Nanobody mutants against a bacterial histidine phosphatase family protein

The target, a histidine phosphatase family protein from bacteria: MDGGVFLLVAFIRHGESELNRQGVLDGNSEAGLTEQGILQCMQLGQWIRHNLAEEAVIFSSPMRRARESAEYIRTAIAGKIYIDDRLGEAEFGHLQGKSVTDIDWDAEIGKSGVESAAHIRRRAYQFLEDQCKANQDKLVLVVTHGSFIRYLFSMIDSKFDLKCPVKNGSISLVEYQKPFGYRNAGFNITEFE

The starting nanobody, numbered sequentially along its chain: QVQLQESGGGLVQPGGSLRLSCAASGSFFFYGVMGWYRQAPGKQRELVAAIKFGGSTKYADSVKGRFTISRDNAKNTVYLQMNSLKPEDTAVYYCTAKDPATGTEYWGQGTQVTVSS

Every structure and every verdict below comes from computation, and none from a measurement of binding.

Mutant 1. Changing K to R at position 52, in CDR2, is predicted to be severely damaging. In the starting design, K52 hydrogen-bonds to the backbone of target R49, lies against target H50 and L52, and forms a salt bridge with target E54. With arginine, the model finds no reliable placement for the nanobody. The positive charge is preserved, so the likely problem is that the broad, flat guanidinium group cannot fit where lysine's compact amine does.

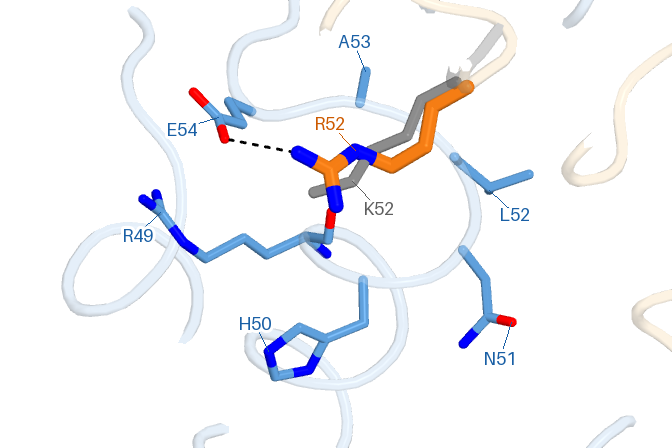
K to R at position 52 beside target residues R49 to E54, with the old side chain in gray, the new one in orange and the target's residues in blue. These views use one predicted model apiece and draw its polar contacts as dashes; some don't hold up in repeat predictions, and the text doesn't count them.

Mutant 2. The change of F to V at position 29, in CDR1, is predicted to be neutral. F29 rests against target F6, whereas the smaller valine makes no consistent contact. Nearby, the nanobody's Y31 gives up its contact with target L52 and its hydrogen bond to the backbone of target A185, and bonds to target E175 instead. The aromatic ring at 29 appears dispensable, perhaps because the loop can compensate. The starting design remains the current lead.

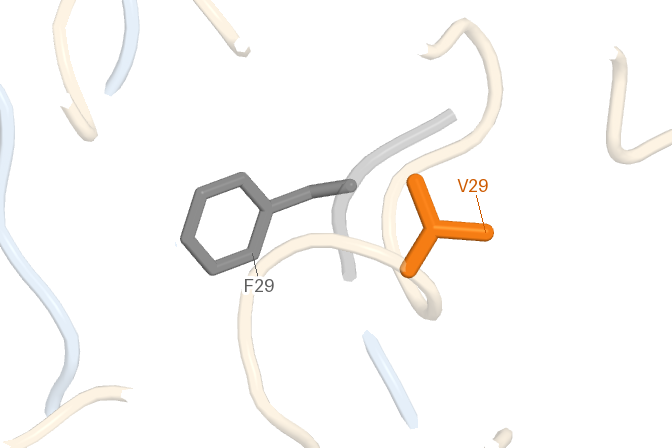
F to V at position 29, with the old binder laid onto the new pose and no target residue near enough to draw.

Mutant 3. Combining K to R at position 52 with A to S at position 101, in CDR3, ranks far lower. No trustworthy complex emerges to compare with the lysine's polar bonds or the alanine's contact with target I189. Arginine alone has the same effect in mutant 1, so little can be said of serine except that it provides no rescue.

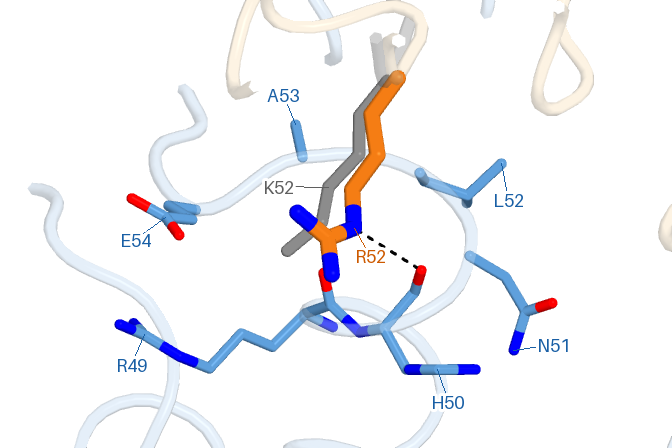
K to R at position 52, with target R49, H50, L52 and E54 among the residues drawn.

Mutant 4. Replacing G with T at position 32, in CDR1, is computed to be highly unfavorable. G32 only grazes target N51, yet threonine leaves the binding mode unresolved. Glycine may matter here for the room it leaves, or for backbone angles that a β-branched residue adopts poorly.

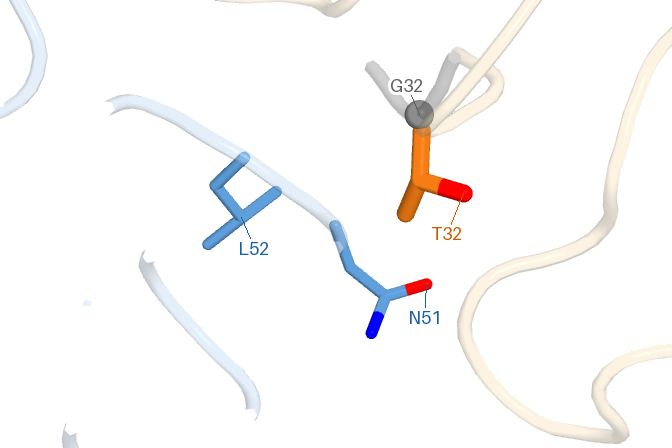
G to T at position 32, near target N51 and L52.

Mutant 5. A to N at position 101 is predicted to be tolerated, ranking about level with the current lead. Asparagine touches target I189 just as alanine does, and its amide acquires no hydrogen bond to the target. The position seems to accept a somewhat larger, polar side chain without profiting from it, and alanine stays.

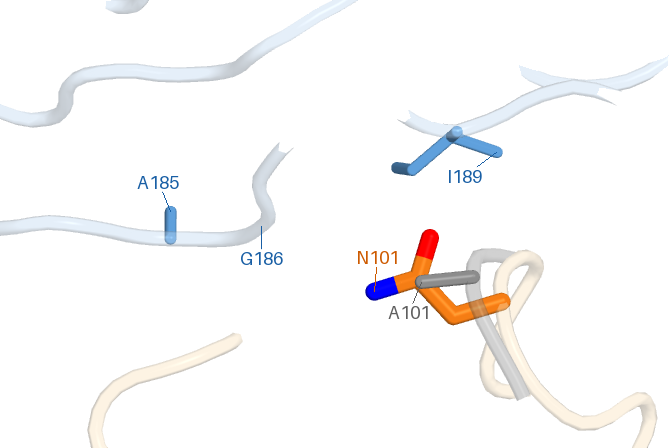
A to N at position 101, with target A185, G186 and I189.

Mutant 6. Two CDR1 changes, F to S at position 29 and F to I at position 30, together rank higher. S29 gives up the contact with target F6 and only brushes target E175 and R183. I30, unlike the phenylalanine before it, engages the target steadily, at F6, L8 and E175. The nanobody's F28 now lies against target F180 and R183 and forms a backbone hydrogen bond to the latter, while its Y31 withdraws from target L8, L52 and L173. The loop seems to reseat itself with a branched aliphatic group on the hydrophobic surface, though neither change can be credited separately. This mutant becomes the current lead.

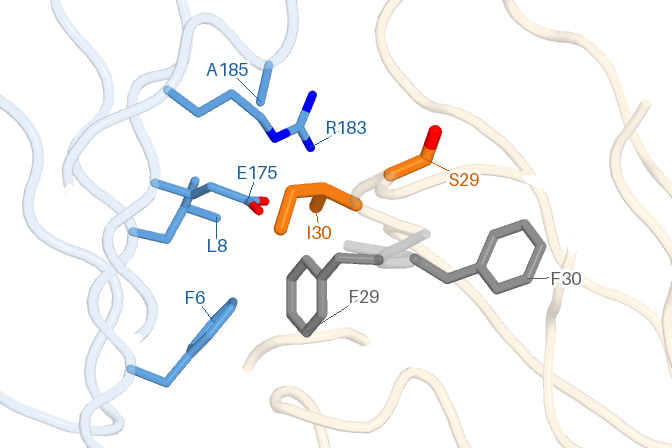
F to S at position 29 and F to I at position 30, with target F6, L8, E175, R183 and A185.

Mutant 7. With G changed to Q at position 54, in CDR2, the design is inferior by the score. Glutamine keeps glycine's backbone hydrogen bond with target L52, adds contacts with target A53 and L139, and bonds to the backbone of target E55 and L139. However, the nanobody shifts: its Y31 gains target L8 and E175, but its F28 loses target F180 and R183. The local gains apparently do not repay the disturbance elsewhere, and glycine is kept.

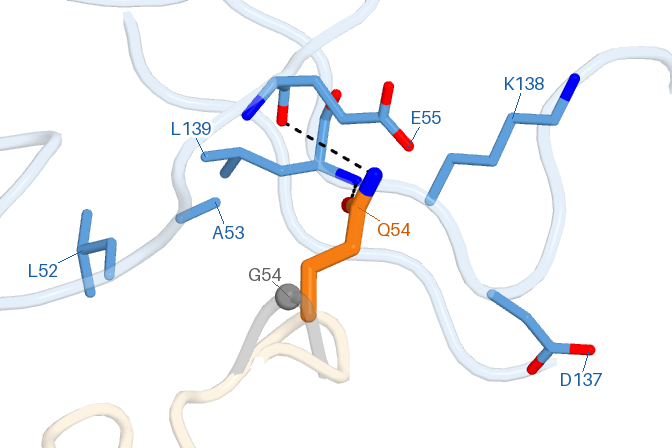
G to Q at position 54, with target L52, A53, E55 and L139 among the residues drawn.

Mutant 8. F to L at position 28, in CDR1, together with F to L at position 53, in CDR2, is predicted to be strongly deleterious. In the current lead, F28 meets target Q177, F180 and R183, and F53 covers target F6, L8, L52 and L139. The double mutant cannot be placed with confidence. Leucine is hydrophobic but may lack the reach and flat face these sites need; either change, or both, could be responsible.

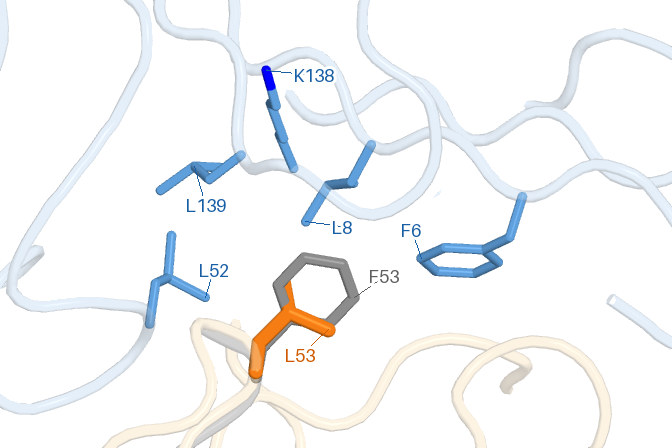
F to L at position 53, with target F6, L8, L52, K138 and L139.

Mutant 9. A design carrying F to M at position 28 and P to E at position 100, in CDR3, ranks much lower. The ring that meets target F180 and R183 is gone, as is the proline that sits against target W47 and L52, and no dependable pose remains. A carboxylate on that nonpolar patch would plausibly be costly to desolvate, but its effect cannot be separated from that of methionine.

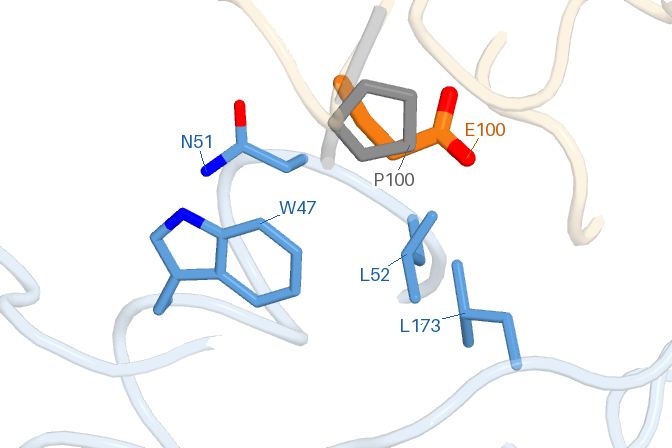
P to E at position 100, with target W47, N51, L52 and L173.

Mutant 10. Changing F to W at position 53 is predicted to be neutral. Tryptophan preserves the backbone hydrogen bond with target L52 and the contacts with target L8 and L139, but trades side-chain packing against target F6 and L52 for K138. Elsewhere, the nanobody's I30 gains target A185, while its F28 loses target F180 and the hydrogen bond to R183. The site appears to accommodate a larger aromatic group with no net benefit, so F53 is retained.

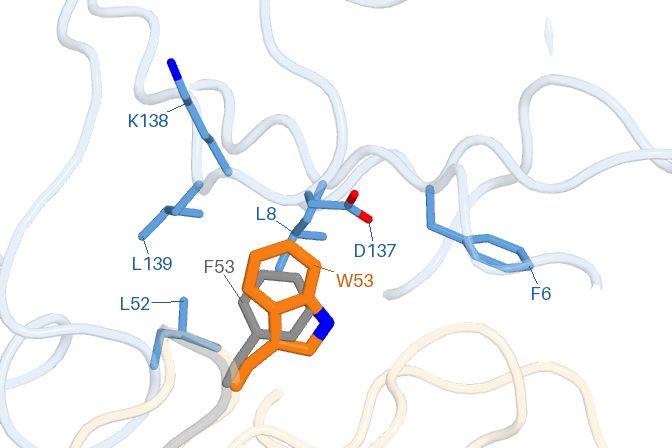
F to W at position 53, with target F6, L8, L52, K138 and L139 among the residues drawn.

Mutant 11. I to R at position 30 is computed to be unfavorable. Isoleucine nestles against target F6, L8 and E175, whereas arginine finds no lasting partner, not even the acidic E175. The nanobody's F28 also loses its hold on target F180 and R183. A long, charged side chain seems a poor substitute on this largely nonpolar surface.

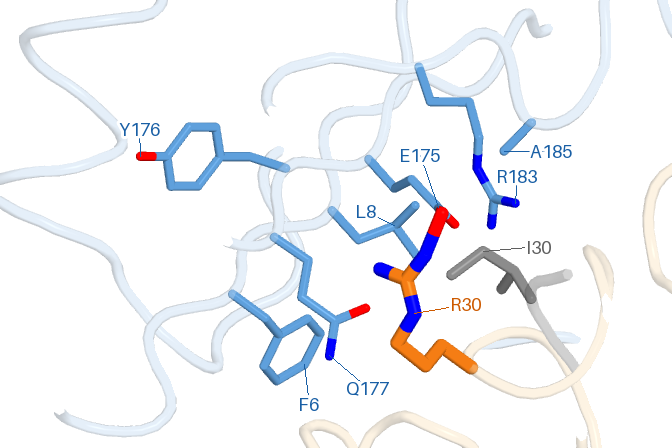
I to R at position 30, with target F6, L8, E175 and R183 among the residues drawn.

Mutant 12. Changing I to D at position 30 is predicted to be very damaging. The model no longer settles on a credible complex. Aspartate removes the hydrophobic group that meets target F6 and L8, and may also repel target E175, which could explain why it fares worse than arginine. I30 stays.

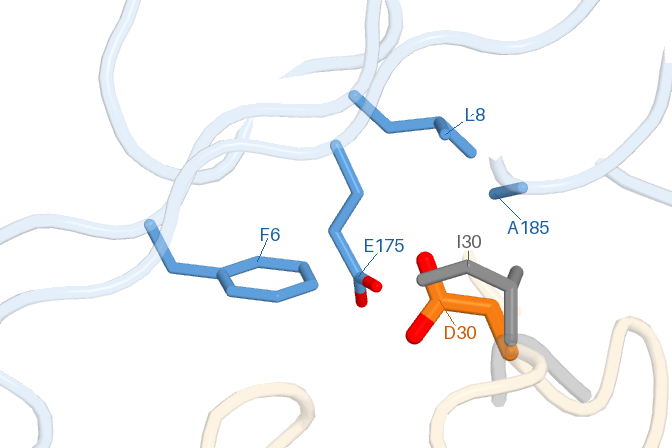
I to D at position 30, with target F6, L8, E175 and A185.

Mutant 13. The change of D to S at position 99, in CDR3, is predicted to be beneficial. Neither residue makes sustained contact with the target, so direct interactions do not explain the gain. The nanobody's P100 now reaches target L173 and its A101 leaves target I189, which suggests that the smaller, uncharged residue lets the loop settle differently. S99 is carried into the current lead.

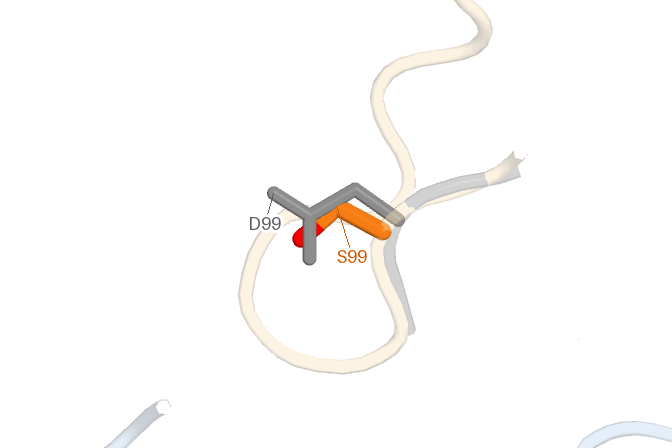
D to S at position 99, with no target residue close enough to be drawn.

Mutant 14. With P changed to F at position 100, the design is superior by the score. Proline touches target W47, L52 and L173; phenylalanine keeps these and extends to target N51, I171 and I189. The large ring probably fills a hydrophobic hollow between helix and strands that proline only partly occupies. The nanobody's I30 also moves from target F6 toward L173 and A185, while its F28 loses target F180 and its F53 loses target L139. This mutant takes over as the current lead.

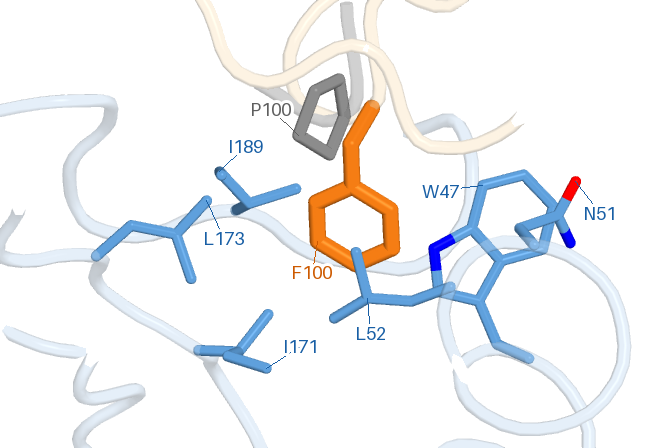
P to F at position 100, with target W47, N51, L52, I171, L173 and I189.

Mutant 15. G to K at position 32 ranks far below the current lead. Glycine here lies just within reach of target N51 and L52, and lysine yields no convincing complex. Its flexibility does not help, which suggests that the earlier trouble with threonine goes beyond β-branching.

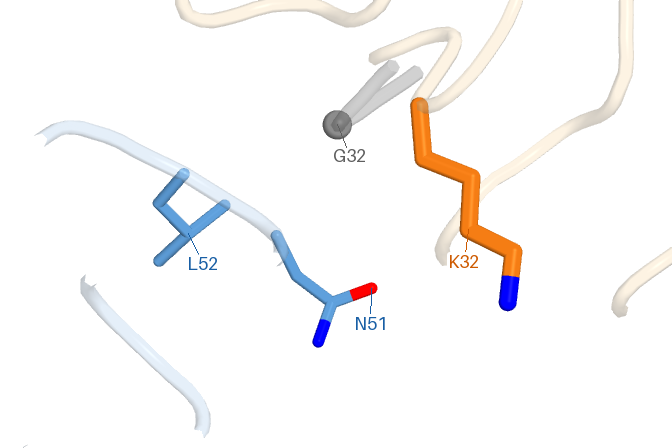
G to K at position 32, near target N51 and L52.

Mutant 16. Changing G to N at position 32 is predicted to be strongly deleterious. Glycine's light contact with target N51 and L52 gives way to an uncertain pose. Asparagine can often adopt glycine's unusual backbone angles, so this result hints at a shortage of space.

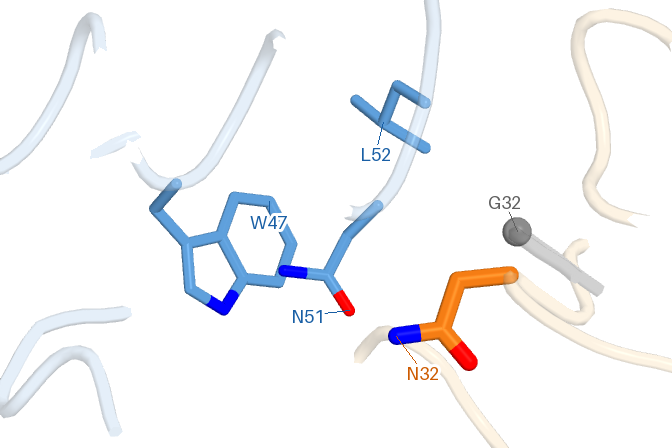
G to N at position 32, near target W47, N51 and L52.

Mutant 17. G to H at position 32 is computed to be highly unfavorable. With an imidazole ring in place of glycine beside target N51 and L52, the nanobody again has no well-defined placement. Branched, charged, amide and aromatic side chains all fare alike, consistent with a position that has little room for any of them. G32 is retained.

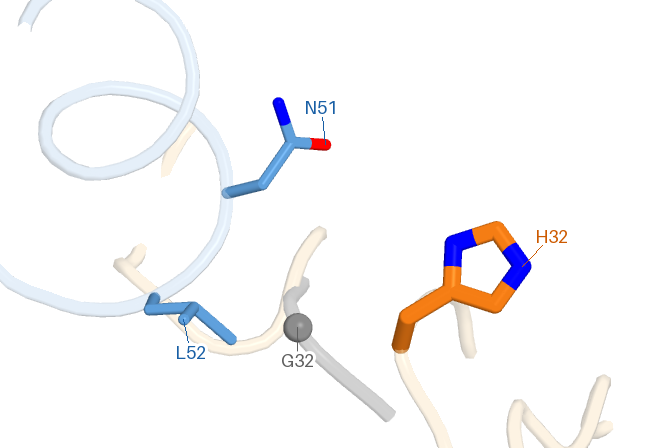
G to H at position 32, near target N51 and L52.

The best design overall is mutant 14, which carries S29, I30, S99 and F100. It ranks far higher than the starting nanobody, and its interface is predicted with confidence.

Its sequence: QVQLQESGGGLVQPGGSLRLSCAASGSFSIYGVMGWYRQAPGKQRELVAAIKFGGSTKYADSVKGRFTISRDNAKNTVYLQMNSLKPEDTAVYYCTAKSFATGTEYWGQGTQVTVSS

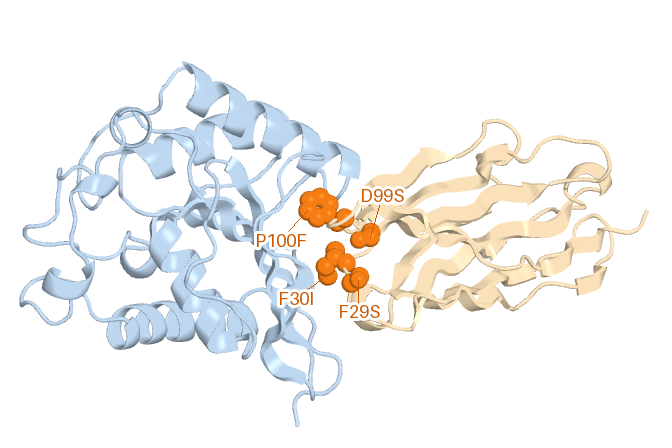
The whole final complex, with the target in pale blue, the binder in pale orange and the side chains that differ from the start as orange spheres.

The predictions favor a binder that covers this target's hydrophobic surface from all three loops. They favor phenylalanine at binder position 100, against target W47, L52, I171, L173 and I189; a nonpolar residue such as isoleucine at 30, against target L8, L173 and A185; and an aromatic ring at 53, where phenylalanine meets target F6, L8 and L52 and tryptophan does about as well. The preferred polar anchor is lysine at binder position 52, paired with target E54 and the backbone of target R49, and flanked by backbone hydrogen bonds from binder positions 53 and 54 to target L52.

Among the supporting binder positions, glycine is favored at 32 and 54, and serine over aspartate at 99, while 29 and 101 allow some variation. The binder's F28, against target R183, is prudent to keep, although it is changed only in double mutants. The predictions argue against arginine at 52, either charge at 30, added bulk at 32, and glutamine at 54, whose extra contacts come with a shift of the whole nanobody.